# Fitting a nanobody to the helical face of a VapC toxin

How do you cover an oily helical surface that also presents an indole NH, backbone polar groups and a rim of lysines? That was the problem at this site on a Mucilaginibacter VapC family toxin, from a type II toxin-antitoxin system. Every structure and outcome here was a computational prediction, with nothing measured at the bench.

Target: MQLLIDTQAILWFQASDDRLSKTAKQLIEDPANQCYISMASLWEMAIKVALKKLDIEIGYENFYSYLIGKQFEILDITPYHLSKLTSMPHHHGDPFDRLIISQAISENLTIISADQHFKAYPASVVW

Starting nanobody: QVQLVETGGGLVQAGGSLRLSCAASGNLSYVLQMGWYRQAPGKQRELVAAILIGGETLYADSVQGRFTISRDNAKNAVYLQMNSLTPEDTAVYFCNALLVSESRRSGLVAYWGQGTQVTVSS

In silico complex, binder last:
């Protein structure tokens, strides 16, 4: 499967946090699956760490190194993703989530997320 | 290219208010975020407030409830309303913009203003 892991899910995966569902963990760990992390998630983490609203125990730079070492692919934000975002309905106000959804739809990826707001969009979501 | 010019800094008494303005010019397509950073003497630059592409605002805990960031898309301007100022708010304040690069070899590109001094006296 082609999977796009949302911000909270990748944070829980790195931390070995039990709040990550068993299904999500199994999908991420399955070597047959290609896992992506959005640049939108990296942007979200960076701004929230800078505002002291998110504490990453190993630090932001070590977290980035962890992602690269685990062979997660970083999905860049393109003008096409932003164009899709501007045409999407505003079902909720979280711009990071809406950008991740626009990327998943545009790139035909399945989102790993526990967030119920994703159900309002025409995206494939698993948890 | 994007140019950012800050105005509105100055000297103000503790408990007072100040409004910073940031005029943006150039190619403002694909702006993800605009924000305000500050740097006090001998300290690292820190993020104070940000306004995101969907209009959501985020604040550092030290300014939450006292500062308000806003954006006027028609004027390509970003504002920081600063209320209940204390001497600890004394710093150079920088406007910042984060954009998606149109180049396929570049991700995000940051632009900075030159800064405006805010001094809060006791």
């Amino acid at each position: 499967m082609q999977l796009l892991i949302d911000t909270q899910a990748i944070l829980w995966f790195q931390a070995s946090d039990d709040r990550l569902s068993k299904t999500a963990k199994q999908l991420i760990e399955d070597p047959a699956n290609q896992c992506y992390i959005s640049m939108a998630s990296l942007w979200e983490m960076a701004i929230k760490v800078a505002l002291k609203k998110l504490d990453i125990e190993i630090g932001y730079e070590n977290f980035y190194s962890y992602l690269i070492g685990k062979q997660f692919e970083i999905l860049d934000i393109t003008p096409y993703h932003l164009s899709k975002l501007t045409s999407m309905p505003h079902h909720h106000g979280d711009p990071f989530d809406r950008l991740i959804i626009s990327q998943a739809i545009s790139e035909n990826l399945t989102i790993i997320s526990a967030d119920q707001h994703f159900k309002a969009y025409p995206a494939s979501v698993v948890w | 290219q994007v140019q950012l010019v800050e105005t509105g800094g100055g000297l103000v008494q503790a408990g007072g208010s100040l409004r910073l303005s940031c005029a943006a010019s150039g190619n403002l397509s694909y702006v993800l975020q605009m924000g305000w950073y500050r740097q006090a003497p001998g300290k690292q630059r820190e993020l104070v407030a940000a306004i995101l592409i969907g209009g959501e605002t985020l604040y550092a805990d030290s300014v939450q409830g006292r500062f308000t960031i806003s954006r006027d898309n028609a004027k390509n301007a970003v504002y920081l309303q600063m209320n209940s100022l204390t001497p600890e708010d004394t710093a150079v304040y920088f406007c910042n913009a984060l954009l998606v690069s149109e180049s396929r070899r570049s991700g995000l590109v940051a632009y900075w203003g030159q800064g405006t001094q805010v001094t809060v006296s006791s």

Numbering runs sequentially along each chain, without an antibody scheme. Each mutant was built on and compared with the best design so far, called the template. Mutated residues are always the binder's, and the partners they touch are the target's.

## CDR2 and the surface around target Pro95

The first mutant combined Ile53 to Tyr, Glu56 to Tyr and Ser106 to Arg. Ile53 had touched Leu85, Glu56 had rested on Pro95 near Asp94, and Ser106 had no regular partner. The change seemed to help predicted binding, and this became the template. Tyr53 reached Trp43, Leu85 and Pro95 and hydrogen-bonded to the Pro95 backbone. Tyr56 stayed on Pro95, Arg106 met Asp76, and binder Leu52 gained Trp43. Broader packing and relief of acid-acid repulsion may both have contributed.

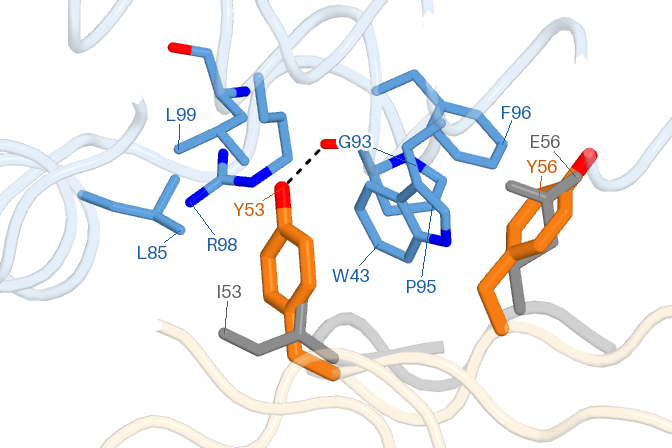
Ile53 to Tyr and Glu56 to Tyr near target Trp43, Leu85 and Pro95, with old side chains gray, new ones orange and target residues blue. These views use one predicted model apiece and draw its polar contacts as dashes; only those that persist from model to model count as bonds in the text.

Next came Leu58 to Met, Leu98 to Asp and Ser103 to Asp. Leu58 had covered Ile47 and Leu51, Leu98 had touched Trp43, and Ser103 had been free. Predicted binding trailed the template's badly. No reliable pose emerged, so contacts could not explain why.

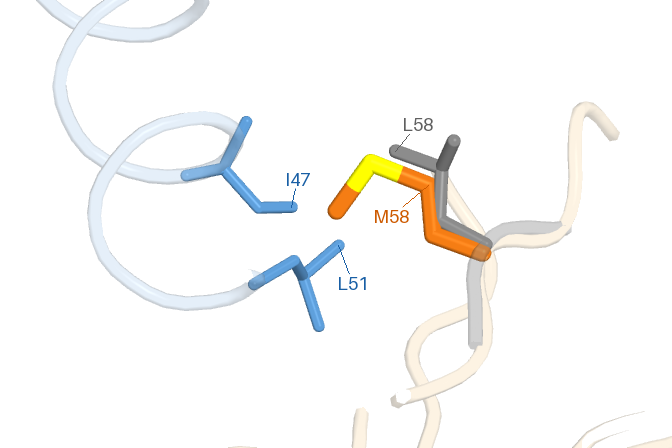
Leu58 to Met, overlaid on the template pose beside target Ile47 and Leu51.

Leu52 to Glu, Tyr56 to Phe and Leu108 to Met altered residues lying against Trp43, Pro95 and Phe96 (Leu52), Pro95 (Tyr56) and Met39 (Leu108). Should the binder carry all three, its affinity was expected to fall steeply. The complex could not be placed with confidence; burying a carboxylate among those rings was one plausible cost.

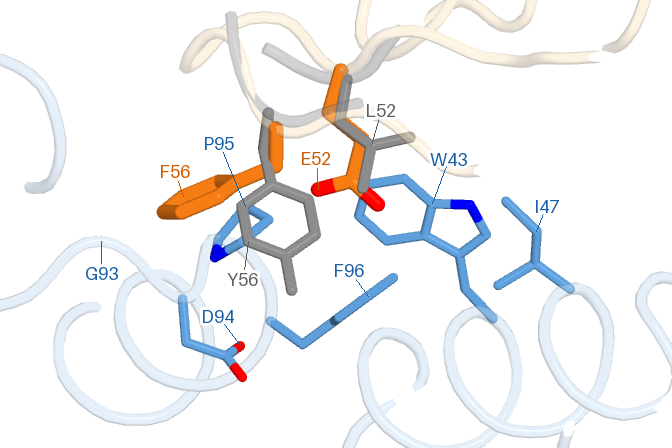
Leu52 to Glu and Tyr56 to Phe, overlaid near target Trp43, Pro95 and Phe96.

## Target Trp43 and its neighbors

Tyr53 to Asp, Leu58 to Arg and Leu98 to Asp replaced the ring on Pro95 and the leucines on Leu51 and Trp43. The set likely disfavored complex formation strongly. Its geometry was uncertain, but three new charges probably suited this nonpolar surface poorly.

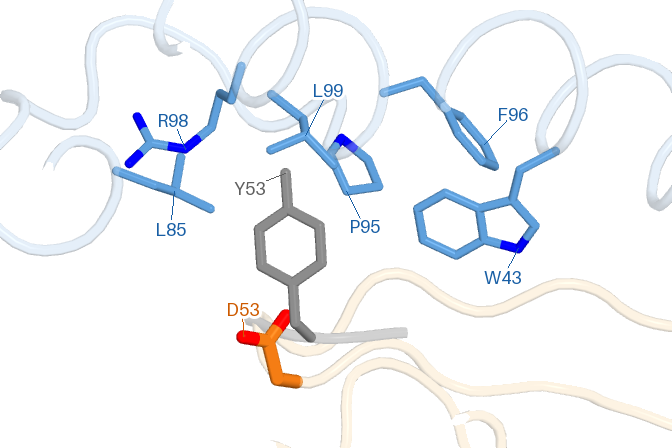
Tyr53 to Asp, overlaid near target Trp43, Leu85 and Pro95.

Gly55 to Asp, at a position without steady contacts, was paired with Leu98 to Asp, beside Trp43. The change seemed to hurt modelled binding severely and left no dependable pose. Either the added charges or the loss of glycine's flexibility could have been responsible.

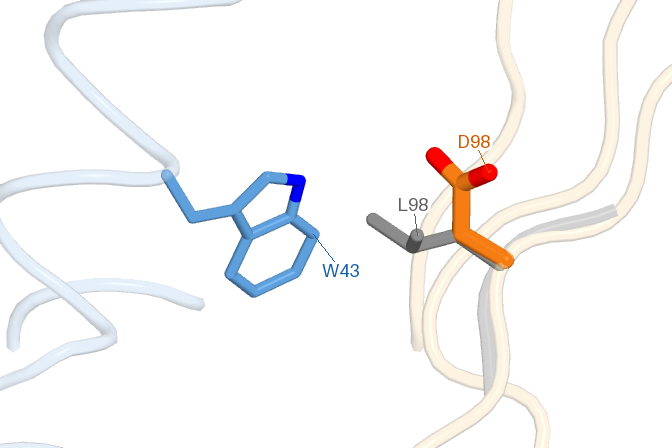
Leu98 to Asp, overlaid beside target Trp43.

Another mutant carried Tyr53 to Trp, Tyr59 to Arg and Arg106 to Tyr. The tyrosines had made backbone hydrogen bonds with target Pro95 and Lys53 respectively, and Arg106 had touched Asp76. Computed binding lagged far behind the template's. Trp53 lay on Leu85 and Thr86 without the Pro95 bond, and Arg59 only grazed Leu51 and Lys53. Tyr106 bonded to Glu73 and touched Ile74 and Asp76, apparently too little compensation.

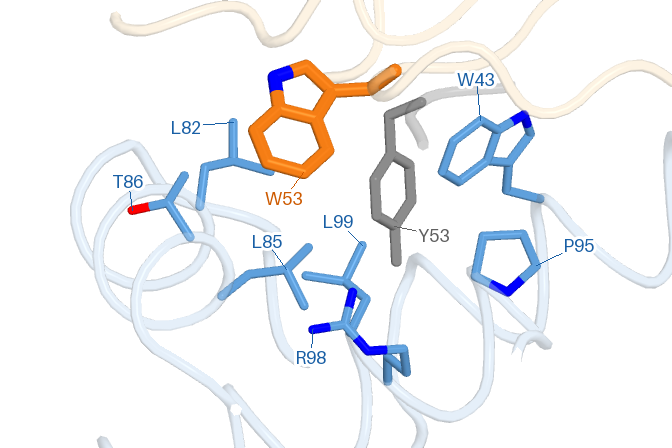
Tyr53 to Trp among target Leu85, Thr86 and Pro95.

Leu52 to Val and Leu98 to Arg changed two partners of Trp43, while Ser101 to Lys changed a residue skimming Pro79. With these, affinity was predicted to drop sharply. No trustworthy pose resulted. Valine may have been too short, or arginine too bulky and charged for the space beside the indole.

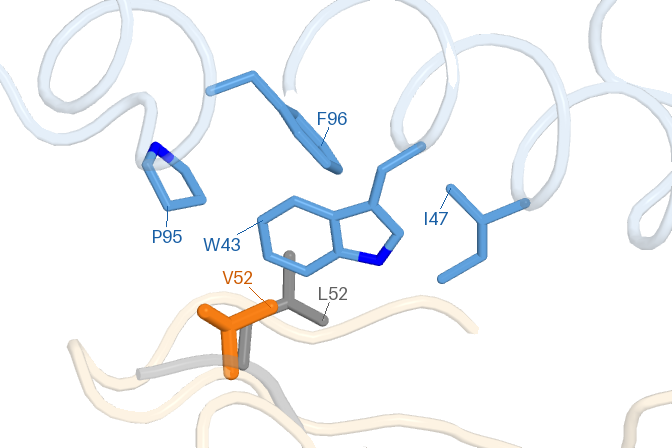
Leu52 to Val, overlaid near target Trp43, Pro95 and Phe96.

## CDR2 and the flanking loops

Leu58 to Arg, Gly107 to Asn and Leu108 to Ala affected, in turn, contacts with Ile47 and Leu51, a faint touch on Asp76, and packing against Met39. Together they likely made complex formation much less favorable. The arrangement was unresolved, though losing two leucines plausibly removed useful hydrophobic cover.

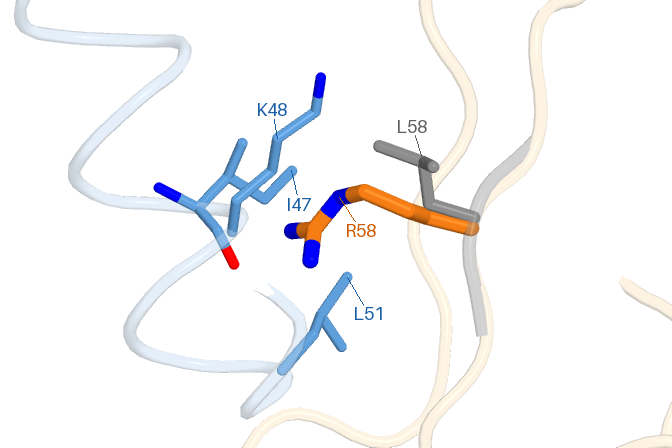
Leu58 to Arg, overlaid near target Ile47, Lys48 and Leu51.

Tyr30 to Asp, Tyr53 to Lys and Ser101 to Leu followed. Tyr30 had covered Pro79 and Leu82, Tyr53 had bridged Trp43, Leu85 and Pro95, and Ser101 had brushed Pro79. The change appeared very damaging to predicted binding. There was no credible pose to inspect, but trading two packed rings for charges was a reasonable suspect.

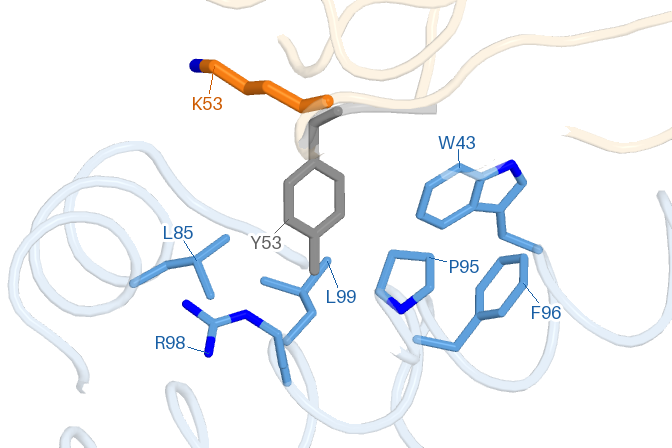
Tyr53 to Lys, overlaid near target Trp43, Leu85 and Pro95.

Tyr53 to Ser, Arg106 to Thr and Leu108 to Trp changed that same bridging ring and the partners of Asp76 and Met39. Modelled binding fell far short of the template's, with no settled pose. Serine kept a hydroxyl but presumably lacked tyrosine's reach, and the tryptophan may have crowded its site.

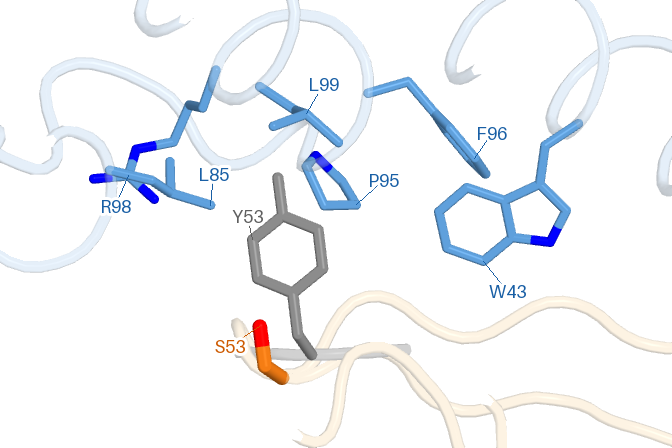
Tyr53 to Ser near target Trp43, Leu85 and Pro95.

Leu52 to Ile, Tyr53 to Trp and Tyr56 to Val exchanged three residues touching Pro95. Should the binder carry them, its affinity was expected to fall. Ile52 and Val56 kept their predecessors' partners, but Trp53 lay on Leu82 and Leu85, and binder Val100 lost Thr78. Tryptophan again missed the Pro95 hydrogen bond, suggesting that a larger ring could not substitute for a well-placed hydroxyl.

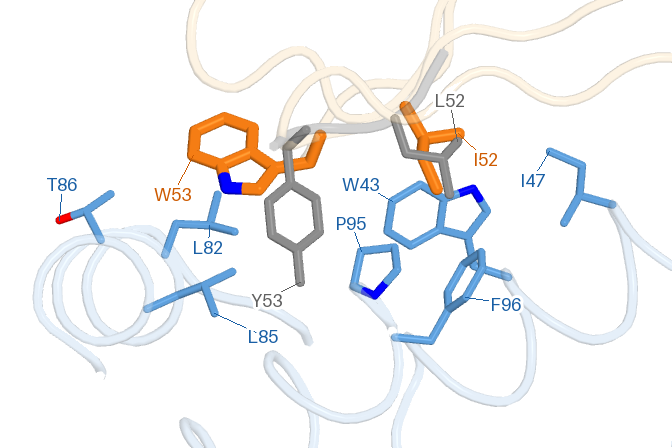
Tyr53 to Trp and Leu52 to Ile near target Trp43, Leu82, Leu85 and Pro95.

Tyr53 to Pro, Leu58 to Arg and Arg106 to Gly replaced partners of Pro95, Leu51 and Asp76 respectively. This combination likely disfavored the complex heavily, and its placement was unreliable. Proline may have distorted CDR2, while arginine again put charge against a hydrophobic patch.

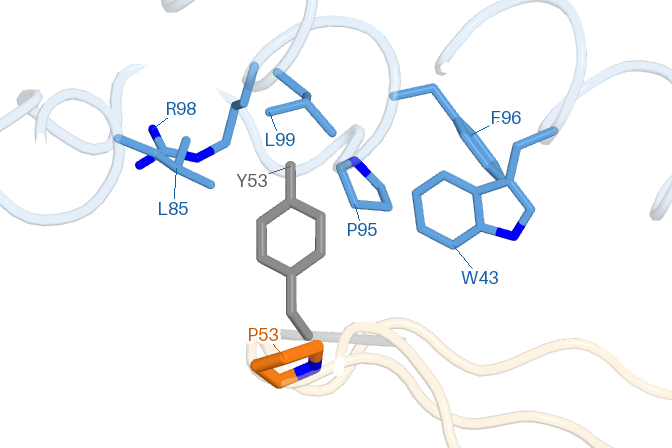
Tyr53 to Pro, overlaid near target Trp43, Leu85 and Pro95.

## The target's Trp43 to Leu51 helix and the Pro95 patch

Gln33 to Met, Leu98 to Asp and Ala110 to Ser came together. Gln33 had hydrogen-bonded to Trp43, Leu98 had leaned on it, and Ala110 had no steady partner. The change seemed to improve predicted binding, and this mutant became the template.

Met33 now lay against Trp43 and Ile47, Asp98 took over the hydrogen bond to Trp43, and Ser110 stayed free. In the binder framework, Glu46 gained a salt bridge to target Lys52, and Leu47 a backbone hydrogen bond to target Ala50. Binder Leu58 traded Ile47 for Phe96. Positions 33 and 98 had apparently swapped jobs. An indole has only one NH to donate, so Asp98 may have competed with Gln33 in earlier mutants.

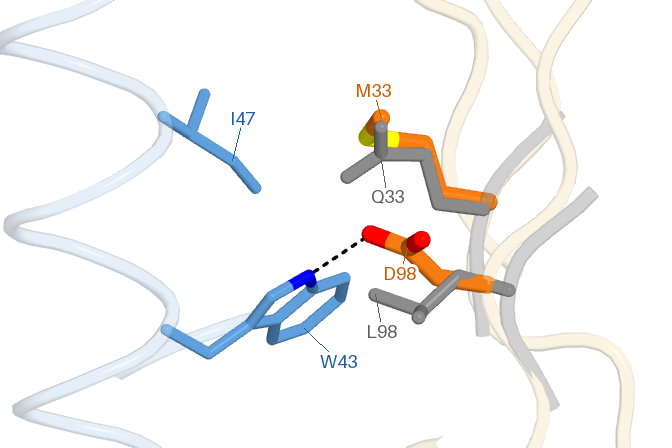
Gln33 to Met and Leu98 to Asp beside target Trp43 and Ile47.

Tyr30 to Phe, Tyr53 to Ile and Asp98 to Phe altered the ring on Pro79 and Leu82 and the residues bonded to Pro95 and Trp43. Predicted binding was far weaker than the template's. Phe30 kept its contacts, Ile53 touched only Leu85, and Phe98 rested on Trp43. Both hydrogen bonds disappeared along with the new framework interactions, which probably outweighed any hydrophobic gain.

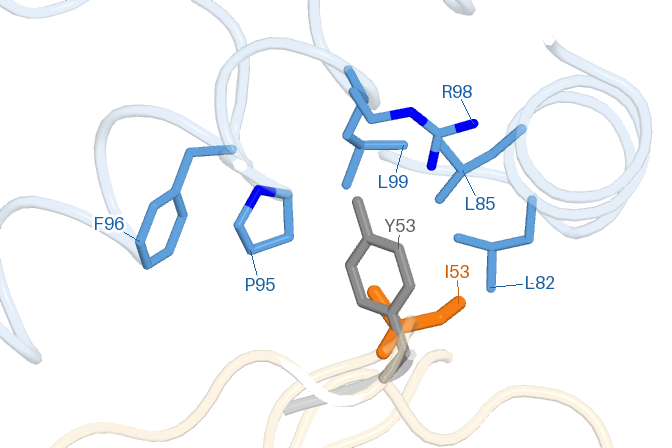
Tyr53 to Ile near target Leu85 and Pro95.

Leu58 to Met and Ser103 to Asp were then revisited. Leu58 had been touching Leu51 and Phe96, while Ser103 had no lasting contact. With this pair, affinity was predicted to rise, and both were carried into the template. Met58 spanned Ile47, Lys48, Leu51 and Phe96, whereas Asp103 found no partner. Methionine's flexible reach was the likelier contributor, though it was never tested alone.

This design differed from the poorly performing second mutant only by Met33 and Ser110, which showed how much context mattered.

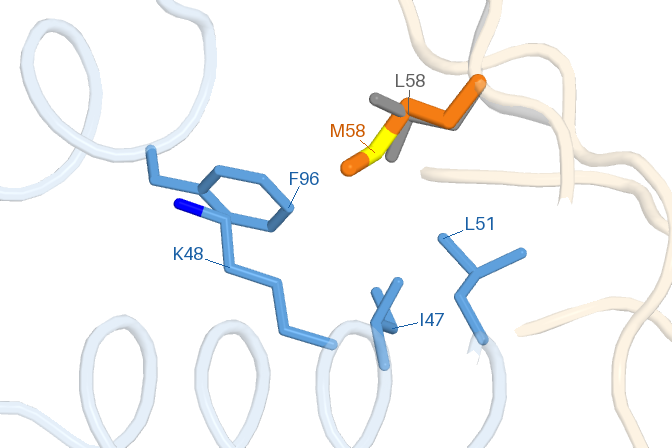
Leu58 to Met among target Ile47, Lys48, Leu51 and Phe96.

Tyr30 to Gln, Tyr56 to Trp and Asp98 to Glu changed the cover on Pro79 and Leu82, the ring on Gly93 and Pro95, and the acid on Trp43. The trio likely impaired complex formation greatly. Gln30 merely grazed Pro79, Trp56 lay on Asp94 and Pro95, and Glu98 kept the hydrogen bond without packing against the indole. Binder Leu47 also lost its bond to Ala50. Thinner packing at positions 30 and 98 was a plausible cause.

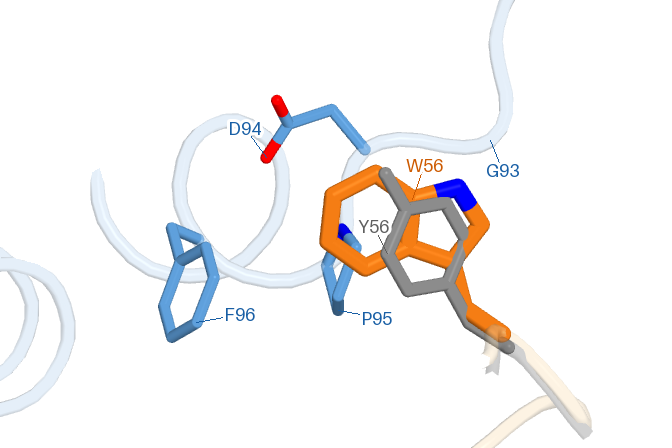
Tyr56 to Trp near target Gly93, Asp94 and Pro95.

## The whole interface

The best design carried Met33, Tyr53, Tyr56, Met58, Asp98, Asp103, Arg106 and Ser110. It was predicted to bind far better than the starting nanobody, with a confidently modelled interface.

Final nanobody: QVQLVETGGGLVQAGGSLRLSCAASGNLSYVLMMGWYRQAPGKQRELVAAILYGGYTMYADSVQGRFTISRDNAKNAVYLQMNSLTPEDTAVYFCNADLVSEDRRRGLVSYWGQGTQVTVSS

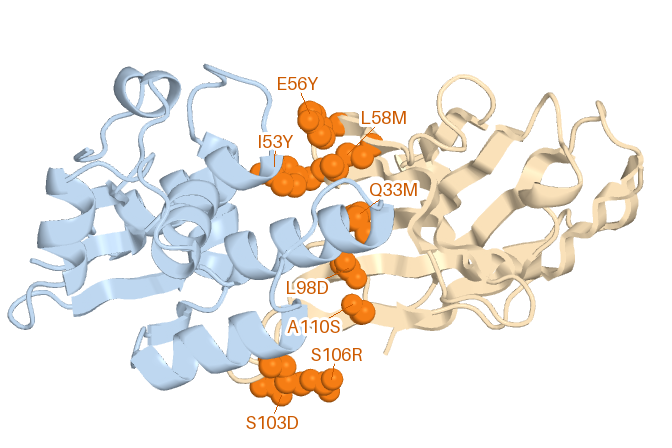
The final complex, with the target pale blue, the binder pale orange and side chains changed from the start as orange spheres.

The predictions favored surrounding target Trp43 with nonpolar binder side chains (Leu32, Met33, Leu52 and Leu108) plus one short hydrogen-bond acceptor, Asp98. They also favored Tyr53 for packing and bonding at Pro95, an uncharged ring at 56, and a flexible hydrophobe at 58. Binder Tyr30 and Val100 covered target Pro79 and Leu82, binder Leu47 lay along the Trp43 helix, and framework Glu46 and Asp61 paired with target Lys52 and Lys53.

Because mutations came in groups, the warnings were less certain for any single position. The predictions argued against replacing Tyr53, placing charge at 52 or 58, losing the ring at 30, and introducing Asp98 while Gln33 remained.